Tuning a helical minibinder against holo-[acyl-carrier-protein] synthase

The target is holo-[acyl-carrier-protein] synthase from Paenibacillaceae, the enzyme that attaches a phosphopantetheine arm to acyl carrier protein.

Target sequence: MEIKIGIDLAFVAKIKKLAESSPEFLEEVFTETERSYCLGKKRCFEHLAARFAAKEAFFKAIGTGIGGGIGWKEIEVRNHFRTGRPYLNLAGKAEEMLASRQIVSVDLSLSHTEELAIAQVALLLE

The starting binder, 63 residues long: SLAELLRSMSGKEARRFLALAELLLDDDYNEADVIRYILDRARQFDTPDARRIIAALEEYARQ

In silico complex, binder last:
């Protein structure tokens, strides 16, 4: 068994600037579910930055980066209904890669301040 | 620069990819990987703007 880890930091101000200046950026990077969840929050840009960091952390953990054919929206952050805990919902090539690499577990942790979001993704490979 | 090229273009797709390129290049992503991503994504759109971006990026990448 093997563990692969990715970690990423995202500056809230940078995400805010992009989100405010480019609706197309939001559509490219975030799913409708993610946009609906985050934009309804008081500190919406902190939540968006955390989701961006989560996608980056996934790219680092899997080792492909953005050039591997996995789109940003294939790596979706959702929240468990009862606990509110964030988790990754994977689709498309991201989901296919779990099977092809025998990844049996994906875990996510998020944290943020007003200025900075951090995400860590852990992959357990069999 | 890639950002200057995209900024010189108009349309929704150009704005989309300019914002993404500025973010990723500022985070030290390799420019070639950013261009490859944009090309792959632009090929999924069926619009004159996307075709224009593809042509411009392919020419830019040859230099």
């Amino acid at each position: 068994m093997e563990i692969k880890i990715g970690i990423d930091l995202a500056f809230v101000a940078k995400i805010k600037k992009l989100a405010e200046s480019s609706p197309e950026f939001l559509e490219e990077v975030f799913t409708e579910t993610e946009r609906s969840y985050c934009l309804g929050k008081k500190r919406c840009f902190e939540h968006l930055a955390a989701r961006f960091a989560a996608k980056e952390a996934f790219f680092k953990a899997i080792g492909t980066g953005i050039g591997g054919g996995i789109g940003w929206k294939e790596i979706e952050v959702r929240n468990h209904f009862r606990t509110g805990r964030p988790y990754l919902n994977l689709a498309g090539k991201a989901e296919e890669m779990l099977a092809s690499r025998q990844i049996v577990s994906v875990d996510l942790s998020l944290s943020h301040t007003e200025e900075l979001a951090i995400a860590q993704v852990a992959l357990l490979l069999e | 620069s890639l950002a200057e090229l995209l900024r010189s273009m108009s349309g929704k797709e150009a704005r989309r990819f300019l914002a993404l390129a500025e973010l990723l290049l500022d985070d030290d992503y390799n420019e070639a990987d950013v261009i490859r991503y944009i090309l792959d994504r632009a090929r999924q759109f069926d619009t004159p703007d996307a075709r224009r971006i593809i042509a411009a990026l392919e020419e830019y990448a040859r230099q």

The site is mostly helical. On the target, a nonpolar patch formed by Leu18, Phe25, Phe52, Trp72 and the loop residue Ile66 is bordered by Glu24, Glu27, Glu28, Glu56 and Lys14. The binder meets it with helix 2, helix 3 and the loop between them.

All structures here are computed, and each outcome reflects how a structure prediction model scores the variant's interface, so nothing is measured. Substitutions are always in the binder, and each design is compared with the template, meaning the best design up to that point.

1. K12Q+A19G+L20D+Y29W is computed to be strongly unfavorable, and the starting design stays the template. The variant has no reliable pose, so only the old contacts can guide us. Binder Lys12 rests on target Glu24, Ala19 on target Phe25 and Leu20 on target Trp72, while binder Tyr29 hydrogen bonds to target Glu56 and lies against Ile66. Glycine tends to loosen a helix, aspartate brings charge to a nonpolar contact, and tryptophan lacks the tyrosine hydroxyl. Any of these could contribute.

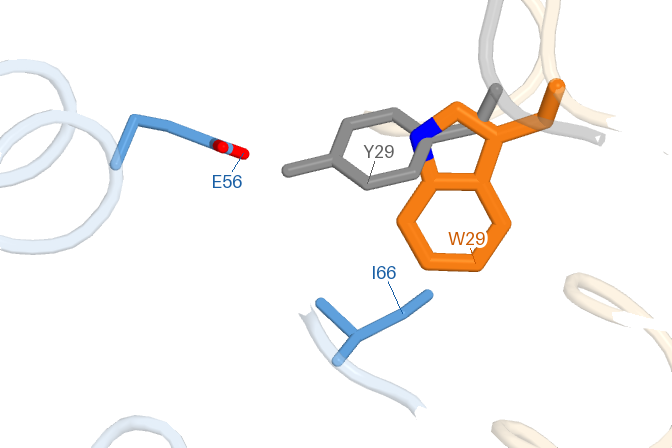
Y29W laid onto the earlier pose beside target Glu56 and Ile66, with the old side chain gray, the new one orange and target residues blue. Throughout, dashed lines are the polar contacts of just the one model drawn; a bond that most other predictions lack is treated as absent in the text.

2. D27H+R52A is superior by the score and becomes the template. Binder Asp27, in helix 2, gives up a salt bridge with target Lys14. The histidine instead hydrogen bonds to target Asp8 and packs against Asp8, Phe52 and Glu56. A ring that can donate a hydrogen bond plausibly suits this acidic and aromatic corner better than a carboxylate does. Binder Ala19 and Leu23 also gain contact with target Leu18 and Ile15, respectively, although binder Arg15 loses its salt bridge to target Glu24. Position 52, in binder helix 4, has no stable contact either way, so histidine is the likelier cause, but it is not tested alone.

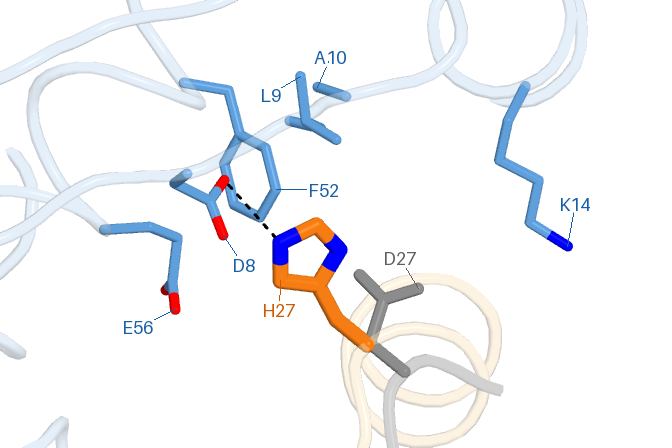
D27H with target Asp8, Lys14, Phe52 and Glu56.

3. R16N+L20F is inferior by the score, so the template is unchanged. Binder Arg16, in helix 2, forms salt bridges with target Glu27 and Glu28 and hydrogen bonds to the backbone of Glu24. The short, neutral asparagine keeps none of this and sits by target Ser21 and Ser22. Binder Phe20 packs on target Leu18 and Phe25, where the leucine only grazes the surface, but binder Lys12 and Ala19 lose their contacts. The new aromatic packing apparently cannot offset the lost charge pairing, or the larger ring itself shifts the helix.

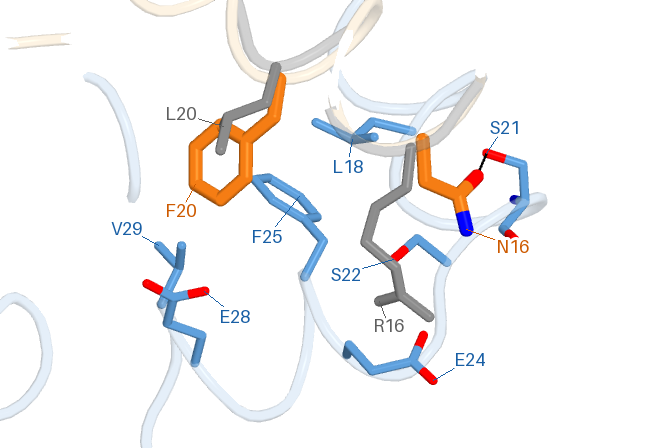
R16N+L20F, with the old binder laid onto the new pose, near target Leu18, Ser21, Ser22, Phe25 and Glu28.

4. R16M+E22T+L23A+Y37R is computed to be highly unfavorable and is dropped. The model cannot place this variant with confidence. Methionine removes the charge of binder Arg16, and alanine removes most of Leu23, which packs against target Ile15, Leu18, Phe25 and Phe52. In binder helix 3, arginine replaces the Tyr37 ring that lies on target Ile66 and Trp72 and hydrogen bonds to Glu28 and Trp72. Binder Glu22 is only marginally involved. With so much of the interface altered, the loss cannot be assigned to one substitution.

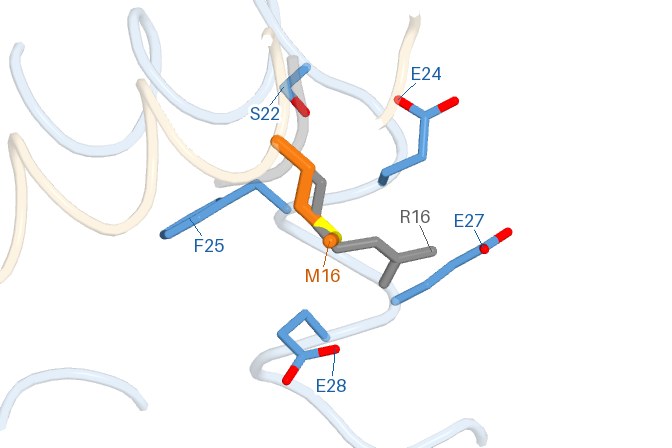
R16M beside target Glu24, Glu27 and Glu28.

5. By the score, K12P+H27D+I54V+E59A is inferior, and the template stands. Binder Asp27 recovers the salt bridge with target Lys14, but it gives up the histidine's contacts and puts a negative charge close to target Glu56. That repulsion may well outweigh the recovered ion pair. Binder Pro12 only brushes target Glu24, and Tyr37 loses its hydrogen bond to target Trp72. Binder positions 54 and 59, in helix 4, make no lasting contact.

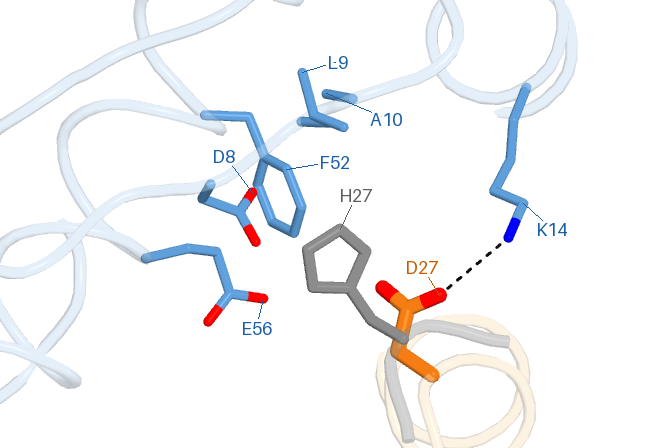
H27D among target Asp8, Lys14, Phe52 and Glu56.

6. L23A+D33E is computed to be unfavorable and is not kept. Binder Ala23 still touches target Phe25 and Phe52 but no longer reaches Ile15 or Leu18, and binder His27 loses its packing on target Asp8. Position 33, in binder helix 3, skims target Ile66 as either acid. The simplest reading is that a methyl group underfills the nonpolar patch that leucine covers.

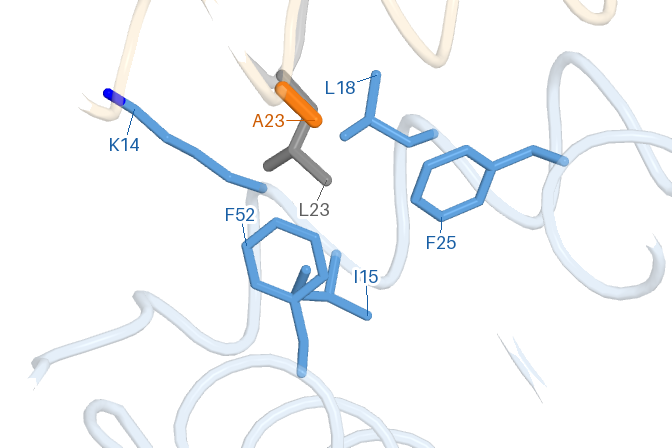
L23A facing target Ile15, Leu18, Phe25 and Phe52.

7. A3V+K12P+L18D+H27D comes out inferior by the score, leaving the template as it is. Binder Asp27 again pairs with target Lys14 while sitting near the like charge of Glu56. Binder Pro12 keeps the packing on target Glu24. Binder positions 3 and 18 have no steady target contact, though an aspartate at 18 could destabilize helix 2. The result fits a preference for histidine at 27, with the caveat that both reversions to aspartate also carry K12P.

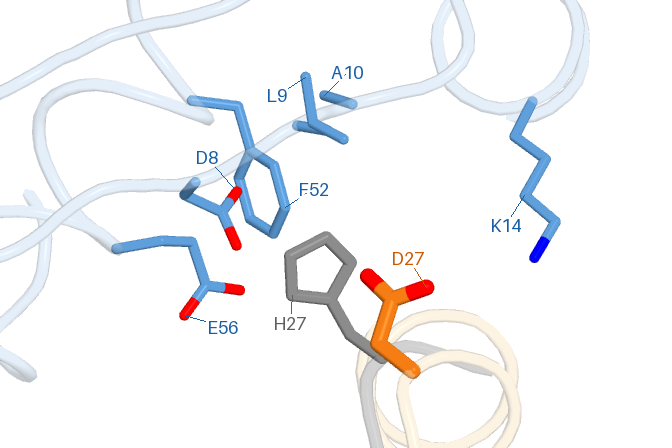
H27D with target Asp8, Lys14 and Glu56 nearby.

8. K12P+L20I is computed to be favorable, and it is the new template. Binder Ile20 packs on target Phe25, Glu28 and Trp72, all of which the leucine only grazes. Branching nearer the backbone may put its bulk where this surface can use it. Binder Pro12 packs on target Glu24 as lysine does, and proline is often tolerated near the start of a helix. Binder Arg15 regains its salt bridge with target Glu24 and Tyr29 adds a hydrogen bond to the backbone of target Ile66, while binder contacts with target Ile15 and Leu18 thin out. The two substitutions share the credit, but proline now seems a less likely culprit in designs 5 and 7.

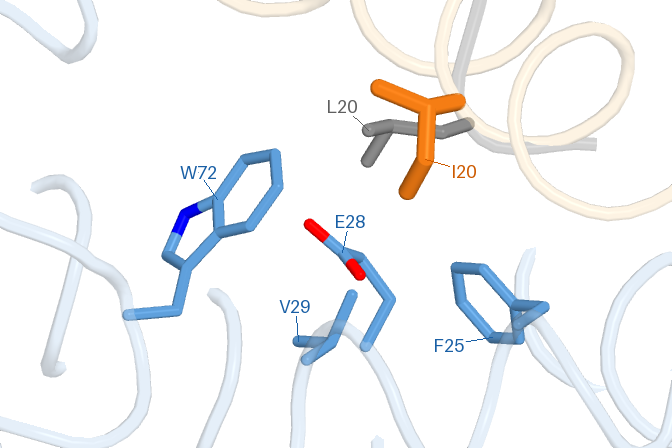
L20I against target Phe25, Glu28, Val29 and Trp72.

9. E22L+H27M is inferior to the template by the score and is set aside. Binder Met27 still packs on target Phe52 and Glu56, but it cannot supply the hydrogen bond to Asp8. Binder Leu22 loses the glutamate's faint contact with target Lys14 and Leu18. Taken with the aspartate variants, this suggests that position 27 benefits from a hydrogen bond donor as well as from packing.

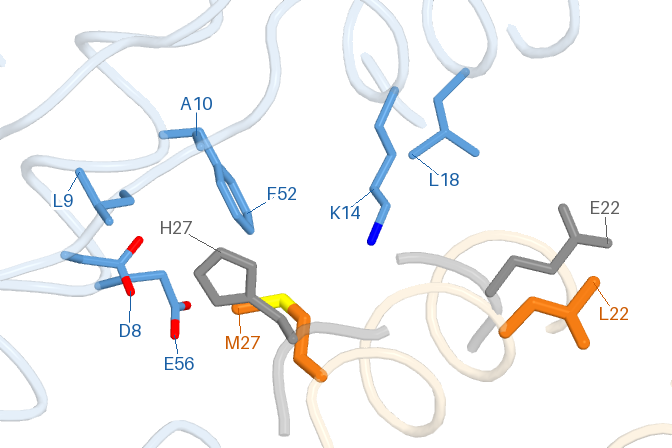
E22L+H27M near target Asp8, Lys14, Leu18, Phe52 and Glu56.

10. The computed effect of F17W+D28G is unfavorable, so neither substitution carries forward. Binder Trp17, in helix 2, packs on target Glu28, which the phenylalanine hardly reaches. Binder position 28, in the loop, has no stable contact as aspartate or glycine. Binder Tyr29 loses its hydrogen bond to the backbone of target Ile66, while binder Leu24 gains packing on that residue. These small shifts do not clearly explain the result.

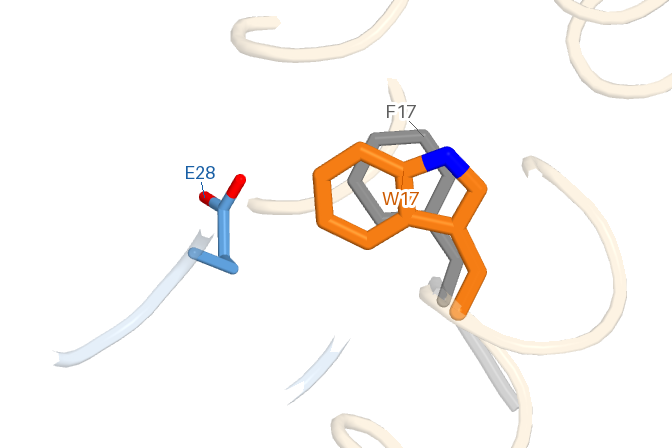
F17W next to target Glu28.

11. Y37R+R41F is far inferior by the score, and the template is retained. No trustworthy pose emerges. In the template, both helix 3 residues engage target Glu28, Tyr37 through a hydrogen bond and Arg41 through a salt bridge, and the tyrosine ring also lies on target Ile66 and Trp72. The variant still offers an aromatic ring and a positive charge, but in exchanged places. Each probably ends up facing a surface that suits it poorly.

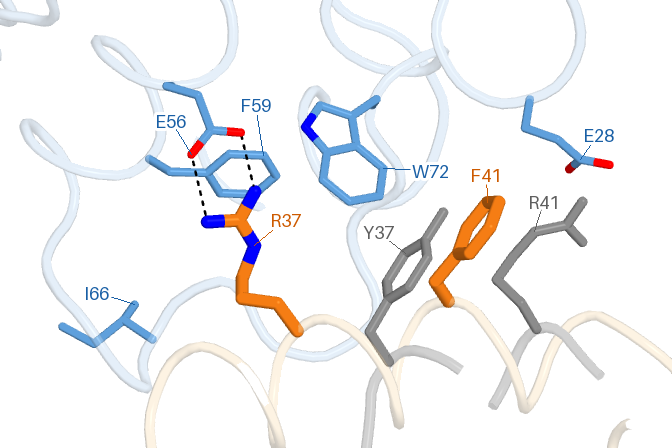
Y37R+R41F with target Glu28, Ile66 and Trp72.

12. L24Q+Y29E is computed to be strongly unfavorable and is discarded. Binder Tyr29 hydrogen bonds to target Glu56 and the Ile66 backbone, and packs along Glu56, Gly65 and Ile66. Glutamate loses all of that and places its charge beside target Glu56. Binder Gln24 does hydrogen bond to target Glu56 and packs on Ile66 and Trp72, but binder Ile20 loses contact with target Trp72. Trading the ring for a repelling charge is the likeliest problem, echoing aspartate at binder position 27.

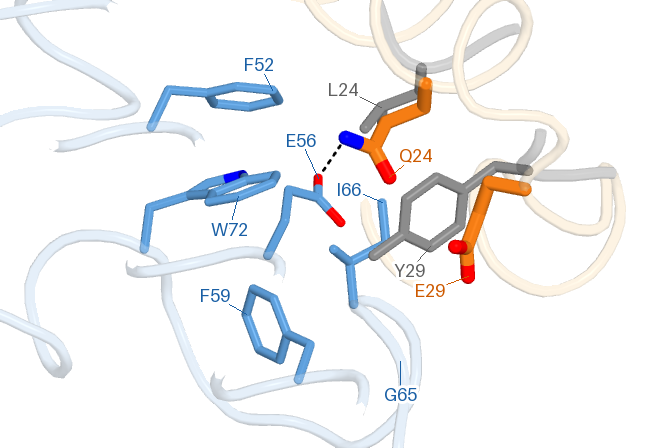
L24Q+Y29E around target Glu56, Gly65, Ile66 and Trp72.

13. A3V+L24A+L39I+I54V proves superior by the score and takes over as the template. Binder Leu24 packs on target Trp72, whereas alanine only just reaches Trp72 and Ile66. Binder Tyr29 also loses its hydrogen bond to the target backbone. The other substitutions, in binder helices 1, 3 and 4, make no steady target contact. The contacts do not account for the gain, which might come from packing within the binder. At least in this combination, position 24 does not need a large side chain.

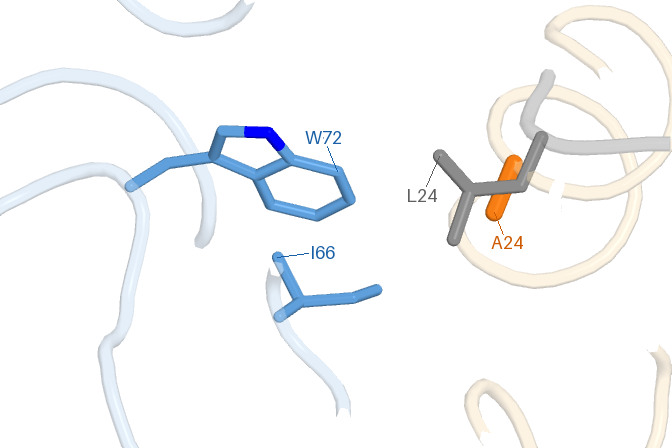
L24A beside target Ile66 and Trp72.

14. D28G+I53V is computed to be about neutral, and the template stays. Neither binder position has a stable target contact before or after. Because glycine at 28 is tolerated here, F17W becomes the more likely cause of the loss in design 10, though the templates differ.

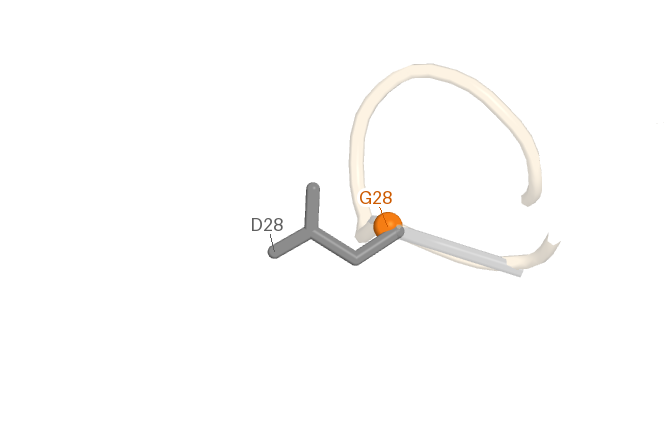
D28G, with no target residue close enough to be drawn.

15. P12V+R16Y+D26E+Y37L is much inferior by the score and is not adopted. The prediction settles on no dependable pose. Tyrosine cannot form the salt bridges that binder Arg16 makes with target Glu27 and Glu28, and leucine cannot make the hydrogen bond from binder Tyr37 to target Glu28. Those losses probably matter more than the changes at binder Pro12 and Asp26, which simply rest on target Glu24 and Lys14, respectively.

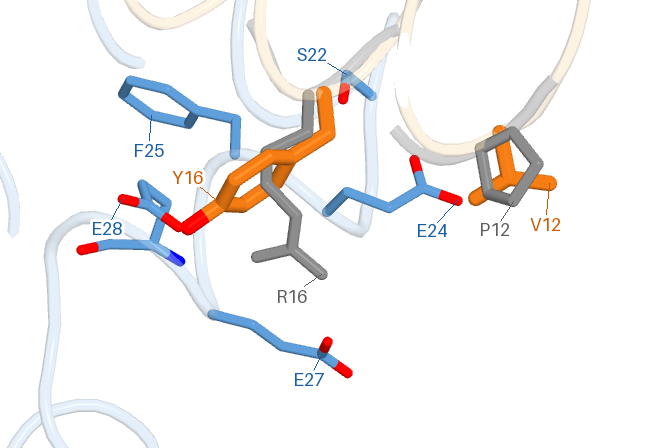
P12V+R16Y laid onto the earlier pose near target Glu24, Glu27 and Glu28.

16. R16K+A19M+L23I+R41V is computed to be very unfavorable, so the template holds. Binder Lys16 keeps a salt bridge with target Glu28 but loses the one with Glu27 and the hydrogen bond to the Glu24 backbone. Binder Val41 loses the arginine's hold on target Glu28 entirely. Nonpolar contact actually spreads, with binder Met19 touching target Glu24, Phe25 and Glu28, and binder Ile23 adding target Trp72. It appears that extra packing cannot replace the arginines, although the bulkier methionine may also displace the helix.

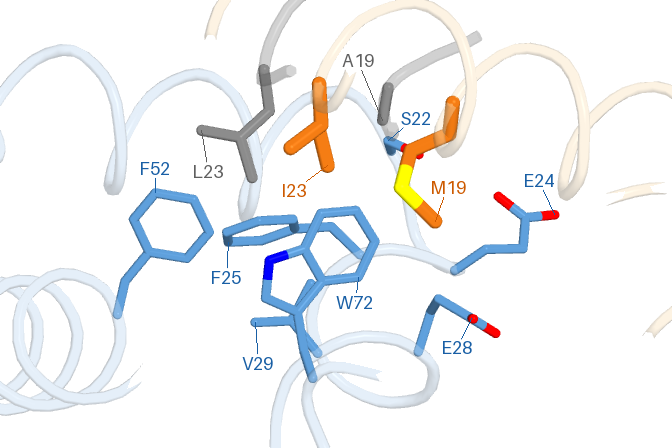
A19M+L23I near target Glu24, Phe25, Glu28, Phe52 and Trp72.

The best overall is design 13, which is far superior to the start by the score and has a confidently predicted interface. It carries A3V+K12P+L20I+L24A+D27H+L39I+R52A+I54V.

Final sequence: SLVELLRSMSGPEARRFLAIAELALDHDYNEADVIRYIIDRARQFDTPDARAIVAALEEYARQ

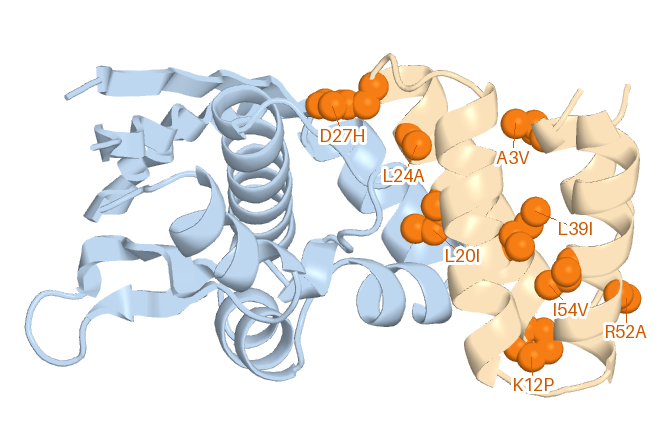
The final complex, with the target pale blue, the binder pale orange and side chains that differ from the start as orange spheres.

So what does this target want? Most substitutions come in groups, so the preferences are inferred. The predictions favor arginine at binder positions 16 and 41, facing the target's acidic edge at Glu27 and Glu28, with binder Arg15 pairing with target Glu24. On the nonpolar patch they favor Ile20 and Leu23 in the binder, with small residues retained at 19 and 24. They also favor binder rings that both pack and hydrogen bond: His27 toward target Asp8 and Phe52, Tyr29 toward target Glu56 and Ile66, and Tyr37 toward target Glu28 and Trp72.

The predictions disfavor acidic side chains at binder positions 27 and 29, near target Glu56, as well as shrinking binder Leu23, replacing either tyrosine, or giving up the arginines' salt bridges for more packing.